The starting design is a 71-residue minibinder modelled against the probable GTP-binding protein EngB from bacteria.

Target: MRRLHEVRFLVGAASAHQFPHLSLPEIAFVGRSNVGKSSLLNCLVGRTIARVSKTPGRTQQINFFLIDHRIIFADLPGYGFAKVSLAIRQQWARLIEQYLETREQLRAVLLLVDLRRGMEREERELLQWLSGLGLSCVVVATKADRASQSERAKQSRALKSQLDPMGIELIVSSAAKGEGIEEIWRAILRCCEQQACRAGTPRSPKG

Starting binder: MSLEDYFDPAQVERAERAADEIRAELEALFPSEVPEVQLAPEPEDGGGPQKWIIFPTPGQARAWNELRDAR

Predicted starting complex, target first:
């Protein structure tokens, strides 16, 4: 059953000075372009969020949404477009670095991975980066409805074998079937109720 | 912080009129559960506040997109 949440768009930010100044727990969503991030976000909030006008080639932005007046969802721009310039890839990296290093209220990062595709180099590098910053991470395998039962079991085992040594939770999901949505919400709420992650806190030299 | 902190009054007025036109269309199409139109403090291309629609259901979003594609 779909749960309905109140959603307010706060801002689209292309640089750190544009990040919203609300001091609320924050959850970031990241993944490869076309991983199903927008479908999952819509399913999580029980609404479909759409811009009236779309402009191709728009500057990479983090879209910030206020959920139920109490939690911020940060929708990070996707990575891995096959035909993008080096400048665009570098812009993505700079924006994400600014975000991860300065955003003190960030409680966890949800890394979305297409279940059938699995974890690739970019996902592994991102997990190492998040671990190095001391950030909590949950991996969400998306589009599980597109895999056969045996393929799903095989890919889930492969993902767990990579994530369990890192202490990272795996949640298997399908926005199309509403599968895993409650589990994702439980993880979100757990992370929001814990002490804030150390994201954006200046690191001591001893570390 | 109001839209007039970011945009001149003429830009805000035009955006509000455009949003009201969209609201009227949405109310005619979905009278029992009307989608919300939100104006954002950042500009869309063309200089006014960005406009966002929050559809209660994915079916409404699909229907809206199909009707606009047919125009």
């Amino acid at each position: 059953m779909r749960r309905l949440h109140e959603v307010r768009f706060l801002v689209g930010a292309a640089s750190a000075h544009q990040f919203p100044h609300l001091s609320l727990p924050e959850i970031a969503f990241v993944g490869r372009s076309n991983v199903g991030k927008s479908s999952l976000l819509n399913c999580l909030v029980g609404r479909t969020i759409a811009r009236v006008s779309k402009t191709p080639g728009r500057t990479q932005q983090i879209n910030f949404f206020l959920i139920d007046h109490r939690i911020i969802f940060a929708d990070l721009p996707g990575y891995g477009f096959a035909k993008v310039s080096l400048a665009i890839r570098q812009q993505w990296a700079r924006l994400i670095e600014q975000y991860l290093e300065t955003r003190e209220q960030l409680r966890a990062v949800l890394l979305l991975v297409d279940l059938r595709r699995g974890m690739e180099r970019e996902e592994r590098e991102l997990l190492q980066w998040l671990s190095g910053l001391g950030l909590s991470c949950v991996v969400v395998a998306t589009k599980a409805d597109r895999a056969s039962q045996s393929e799903r079991a095989k890919q889930s085992r492969a993902l767990k074998s990579q994530l369990d040594p890192m202490g990272i939770e795996l949640i298997v999901s399908s926005a199309a079937k509403g599968e895993g949505i409650e589990e994702i919400w439980r993880a979100i709420l757990r992370c929001c109720e814990q002490q804030a992650c150390r994201a954006g806190t200046p690191r001591s030299p001893k570390g | 912080m109001s839209l007039e902190d970011y945009f001149d009054p003429a830009q805000v007025e035009r955006a509000e009129r455009a949003a009201d036109e969209i609201r009227a269309e949405l109310e005619a199409l979905f009278p029992s559960e009307v989608p919300e139109v939100q104006l954002a403090p950042e500009p869309e291309d063309g200089g006014g506040p960005q406009k966002w629609i929050i559809f209660p259901t994915p079916g409404q979003a699909r229907a809206w997109n199909e009707l606009r594609d047919a125009r």

The binder's second strand pairs with the target's strand at Thr48, Ala50 and Val52, while its first strand lies against target Val7, Arg8 and Phe9. Every structure and binding verdict here comes from computation, not experiment. Each step mutates the binder that is the running best.

Step 1 makes Glu42→Ser and Ile54→Phe. The loop glutamate touches target Gly12, and the second-strand isoleucine meets target Arg47 and Ile49. True or false: binding changes very little.

Prediction: False; it deteriorates. Ser42 finds no steady partner, and the binder shifts so that Phe54, instead of its neighbor, pairs with target Ala50. This altered strand alignment may be the cost.

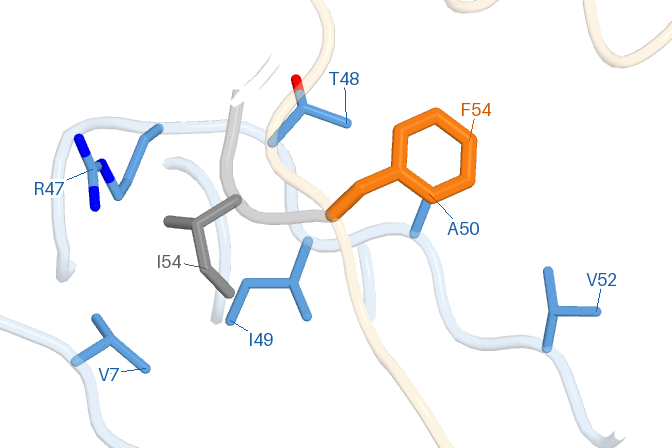
Ile54→Phe near target Ile49, Ala50 and Val52, with the old side chain gray, the new orange and target residues blue. These views use one predicted model apiece and draw its polar contacts as dashes; the text counts only contacts that most of the models share.

Step 2 combines Ile54→Phe with Lys51→Ile, where the lysine pairs with target Val52. True or false: this favors binding.

Prediction: False; binding is about the same, so the starting design stays. Ile51 keeps the pairing, and Phe54 reaches target Val7, Ile49 and Phe65. Phenylalanine can evidently fit without displacing the strand.

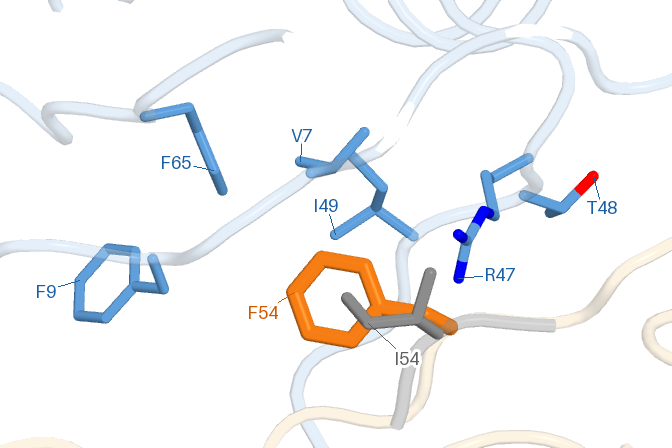
Ile54→Phe among target Val7, Ile49 and Phe65.

Step 3 makes Ala40→Gly, in the first strand against target Phe9, and Ala61→Lys, in the second helix against target Thr48. Is this variant worse at binding?

Prediction: Yes, far worse, with no reliable pose. Glycine removes a methyl contact and may loosen the strand, though either mutation could be responsible.

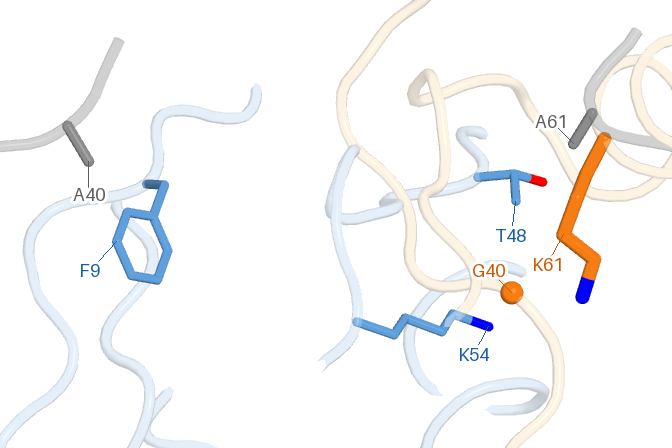
Ala40→Gly and Ala61→Lys overlaid on the earlier pose, near target Phe9 and Thr48.

Step 4 makes Lys51→Val, opposite target Val52, and Ile54→Leu, beside target Arg47 and Ile49. Does it bind more tightly or more loosely?

Prediction: More tightly, and it becomes the running best. Val51 keeps the backbone pairing, while Leu54 contacts target Val7 and Ile49. Valine's preference for strands and leucine's nonpolar fit may both contribute.

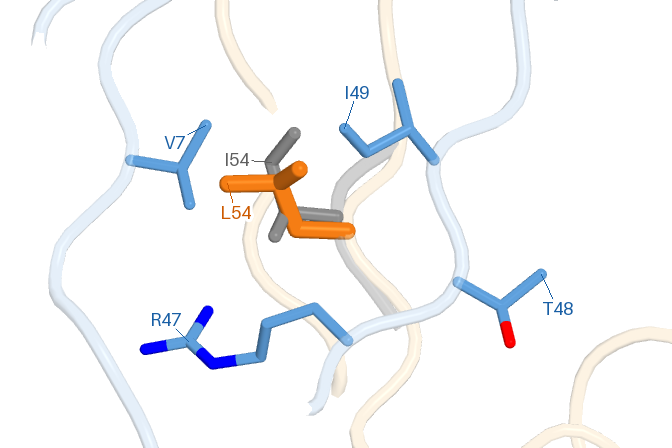
Ile54→Leu near target Val7 and Ile49.

Step 5 makes Pro41→Lys, in a loop that only grazes target Phe9 through Gly12. True or false: binding hardly changes.

Prediction: False; it weakens, even though Lys41 touches target Val11 and makes a backbone hydrogen bond to target Gly12. Proline's rigidity may matter more than these contacts.

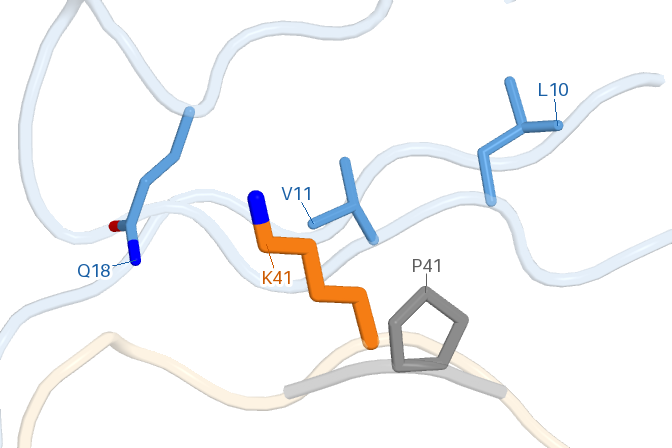
Pro41→Lys near target Leu10, Val11 and Gln18.

Step 6 makes Gly59→Ala, at a second-helix position with no steady target contact. True or false: this favors binding.

Prediction: True, and it is carried forward. Ala59 has no partner either, but binder Pro41 now engages target Val11 and Gly12, and binder Glu42 hydrogen-bonds to target Gln61. Alanine probably steadies the helix, helping indirectly.

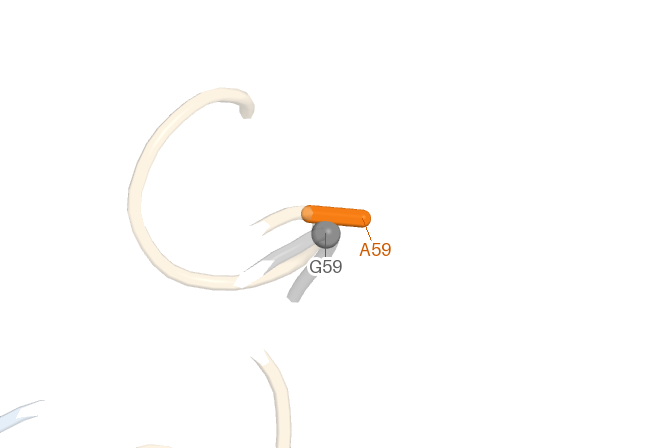
Gly59→Ala, with no target residue close enough to draw.

Step 7 makes Glu36→Val, Glu42→Lys and Gln50→Arg. The glutamates form salt bridges with target Arg47 and Arg51 respectively, and the glutamine rests on that same Arg51. Is this variant worse?

Prediction: Yes, much worse; no dependable pose emerges. Removing two acids and adding two positive charges likely turns attraction to these arginines into repulsion.

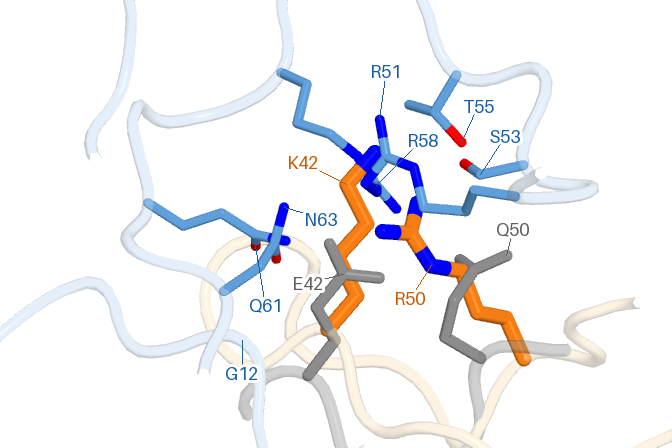
Glu42→Lys and Gln50→Arg overlaid on the earlier pose, near target Arg51 and Gln61.

Step 8 changes two loop residues: Phe7→Tyr, which has no steady partner, and Glu44→Leu, which touches target Ala14 and hydrogen-bonds to target Gln18. Is binding tighter or looser?

Prediction: Tighter, and both mutations are kept. Tyr7 makes no lasting contact, while Leu44 lies against target Ala14, Thr59 and Gln61. The backbone of binder Pro43 takes over the bond to target Gln18. A reseated loop may help, but neither mutation is tested alone.

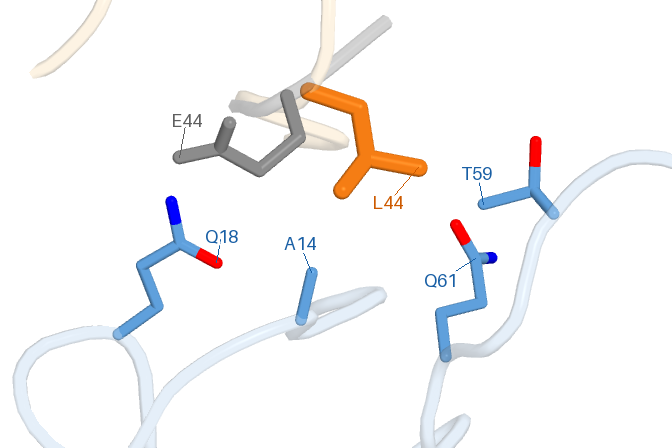
Glu44→Leu among target Ala14, Gln18, Thr59 and Gln61.

Step 9 makes Leu44→Asp, beside target Ala14, Thr59 and Gln61; Leu54→Phe, against target Val7, Phe9 and Ile49; and Ala61→Lys, on target Thr48. True or false: binding changes very little.

Prediction: False; it improves, giving a new running best. Asp44 stays on target Ala14 and Thr59, Phe54 reaches target Phe65, and Lys61 spans target Thr48 and Ala50. Binder Asp45 also gains a salt bridge to target Arg51. The credit cannot be divided, but tolerance of Lys61 here makes Gly40 the likelier problem in step 3.

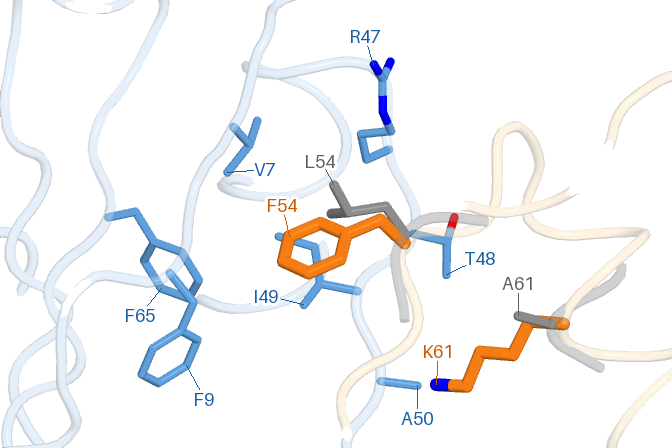
Leu54→Phe and Ala61→Lys near target Val7, Thr48, Ile49, Ala50 and Phe65.

Step 10 makes Tyr6→Phe, on target Val11; Ile53→Phe, paired with target Ala50 and touching Val52; and Phe54→Tyr, against target Val7, Ile49 and Phe65. True or false: this favors binding.

Prediction: False; it strongly disfavors binding, leaving no trustworthy pose. A ring at 53 may crowd the strand, or the hydroxyl at 54 may suit its nonpolar surroundings poorly.

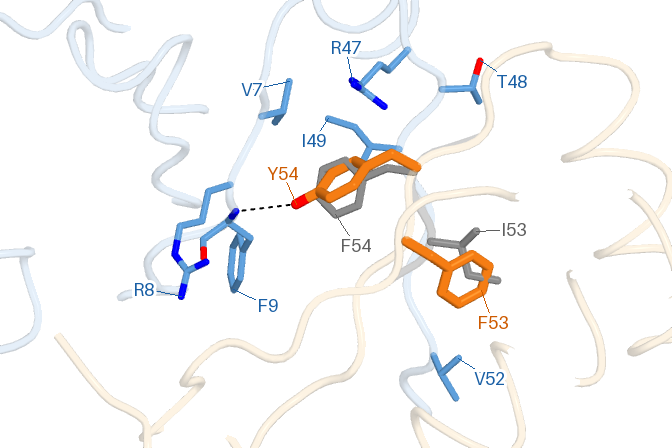
Ile53→Phe and Phe54→Tyr near target Val7, Ile49 and Val52.

Step 11 makes Phe55→Gln, where the second strand pairs with and rests on target Thr48. Is this variant worse?

Prediction: Yes, far worse, and its placement is uncertain. Glutamine can make the same backbone bonds, so the aromatic ring probably matters, for contact or for the binder's own fold.

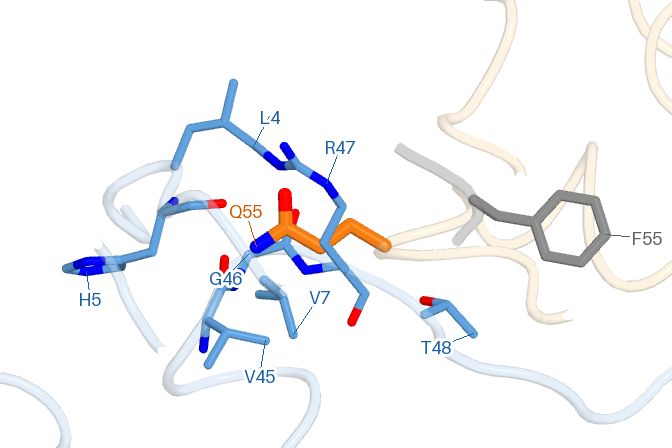
Phe55→Gln overlaid on the earlier pose, near target Gly46, Arg47 and Thr48.

Step 12 makes Asp44→His, beside target Ala14 and Thr59. Does it bind more tightly or more loosely?

Prediction: Neither; it binds about as well, so Asp44 stays. His44 keeps target Ala14 and trades Thr59 for a hydrogen bond to Gln61, apparently an even exchange.

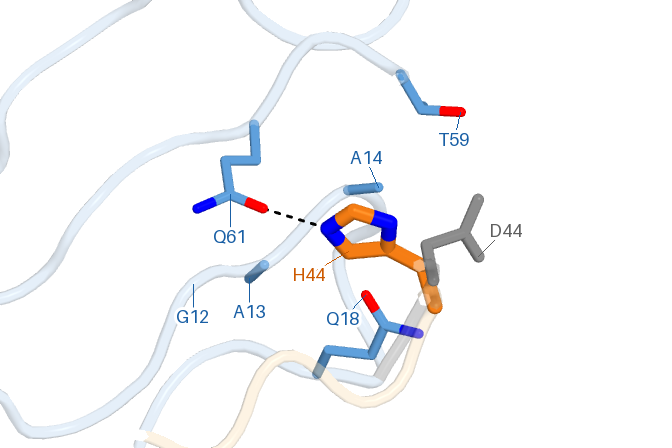
Asp44→His near target Ala14, Thr59 and Gln61.

Step 13 makes Pro41→Ala, against target Leu10 and Val11, and Gln50→Ile, which hydrogen-bonds to target Arg51. True or false: binding hardly changes.

Prediction: False; it deteriorates sharply. Ala41 retains only its backbone bond to target Gly12, and Ile50 touches the arginine without hydrogen-bonding. Both losses plausibly count.

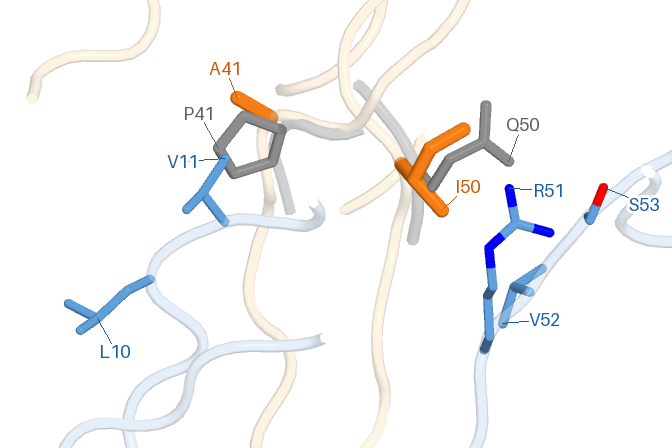
Pro41→Ala and Gln50→Ile near target Leu10, Val11 and Arg51.

Step 14 makes Glu42→Asp, bonded to target Arg51 and Gln61; Phe54→Thr, against target Val7, Ile49 and Phe65; and Pro58→Asp, a helix residue brushing target Arg2 and Thr48. True or false: this favors binding.

Prediction: False; binding is far poorer, with no credible pose. Threonine may underfill the nonpolar patch and aspartate at 42 may fall short of its partners, though the effects are inseparable.

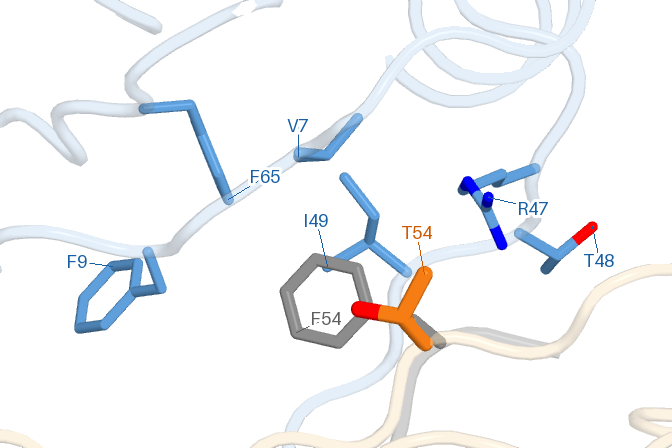
Phe54→Thr near target Val7, Ile49 and Phe65.

Step 15 makes Gln38→Glu, which hydrogen-bonds to the backbone of target Val7 and Phe9, and Thr57→Asp, a loop residue skimming target Thr48. Is this variant worse?

Prediction: Yes, by a wide margin. Asp57 remains peripheral, while Glu38 swaps the backbone bonds for a salt bridge to target Arg8. Glutamate lacks the amide's hydrogen-bond donor, which may explain the loss.

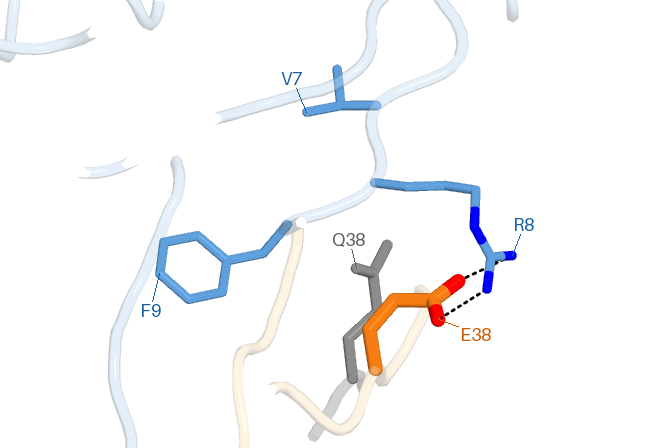
Gln38→Glu beside target Val7, Arg8 and Phe9.

Step 16 makes Glu42→Asp, bonded to target Arg51 and Gln61; Asp44→Phe, beside target Ala14 and Thr59; and Ile53→Leu, against target Val52. Is binding tighter or looser?

Prediction: Much looser. Phe44 adds target Gln61 and Leu53 keeps its contacts, but Asp42 loses both partners. The shorter acid is a suspect, though not a proven cause.

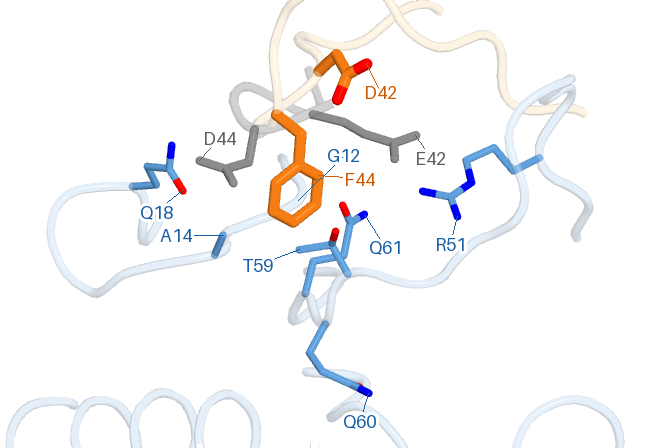
Glu42→Asp and Asp44→Phe near target Ala14, Arg51, Thr59 and Gln61.

Step 17 makes Asp44→Glu, again beside target Ala14 and Thr59. True or false: binding changes very little.

Prediction: True, and the running best stands. Glu44 keeps target Ala14 and hydrogen-bonds to Gln18, suggesting this position has several comparable options.

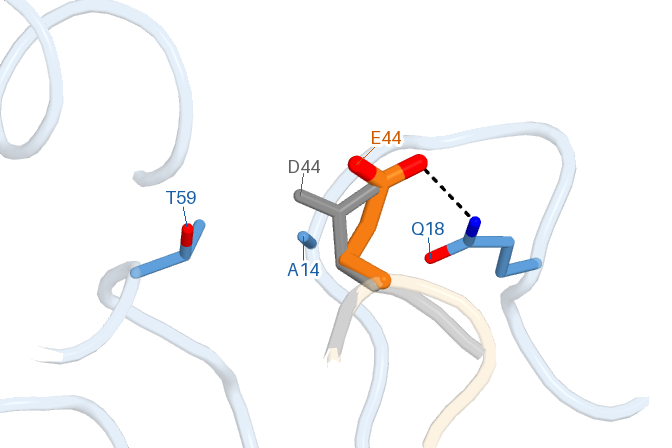
Asp44→Glu near target Ala14, Gln18 and Thr59.

Step 18 makes Ile53→Met, paired with target Ala50 and touching Val52. True or false: this favors binding.

Prediction: False; it disfavors binding. Met53 keeps both contacts, so they do not explain the drop. Isoleucine's branching may hold the strand better.

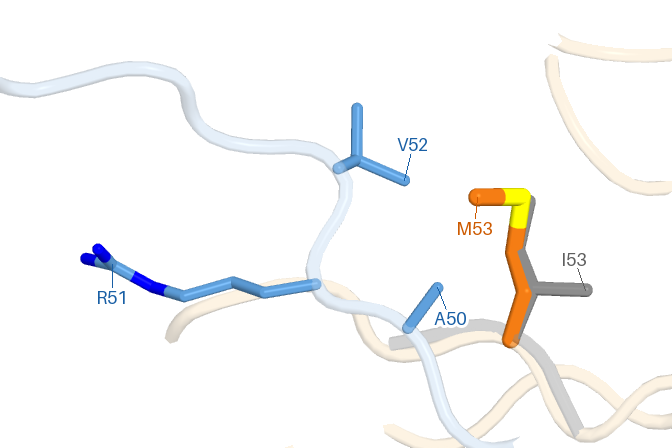
Ile53→Met near target Ala50, Arg51 and Val52.

The overall best is the step 9 design, carrying Phe7→Tyr, Glu44→Asp, Lys51→Val, Ile54→Phe, Gly59→Ala and Ala61→Lys. It is predicted to bind far better than the start, with a confidently modelled interface.

Final binder: MSLEDYYDPAQVERAERAADEIRAELEALFPSEVPEVQLAPEPDDGGGPQVWIFFPTPAQKRAWNELRDAR

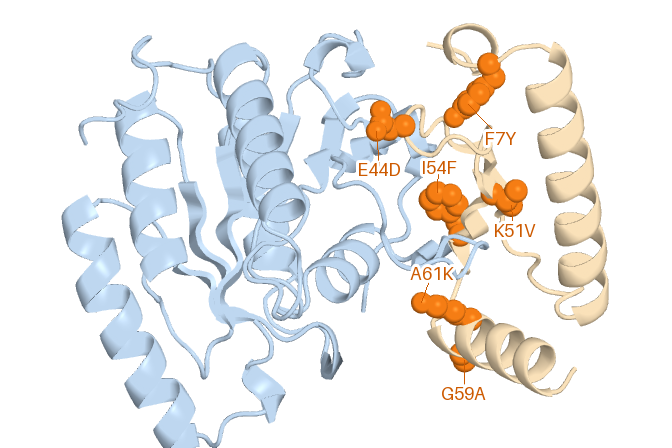
The final complex, with the target pale blue, the binder pale orange and side chains that differ from the start as orange spheres.

The predictions favor a binder that pairs its strand with target Thr48, Ala50 and Val52. That strand carries branched residues at 51 and 53, an aromatic ring at 55, and Trp52 and Phe54 covering target Val7, Phe9, Ile49 and Phe65. Elsewhere on the binder, they favor a glutamine at 38 for the target's backbone, proline at 41, helix-friendly alanine at 59, and Glu42, Asp45 and Gln50 around target Arg51. Position 44 tolerates several polar residues.

They argue against replacing binder Pro41, Ile53 or Phe55. On evidence from combined mutations, they also discourage an acid at 38, glycine at 40, shorter side chains at 42, polar groups at 54 and positive charge facing target Arg51.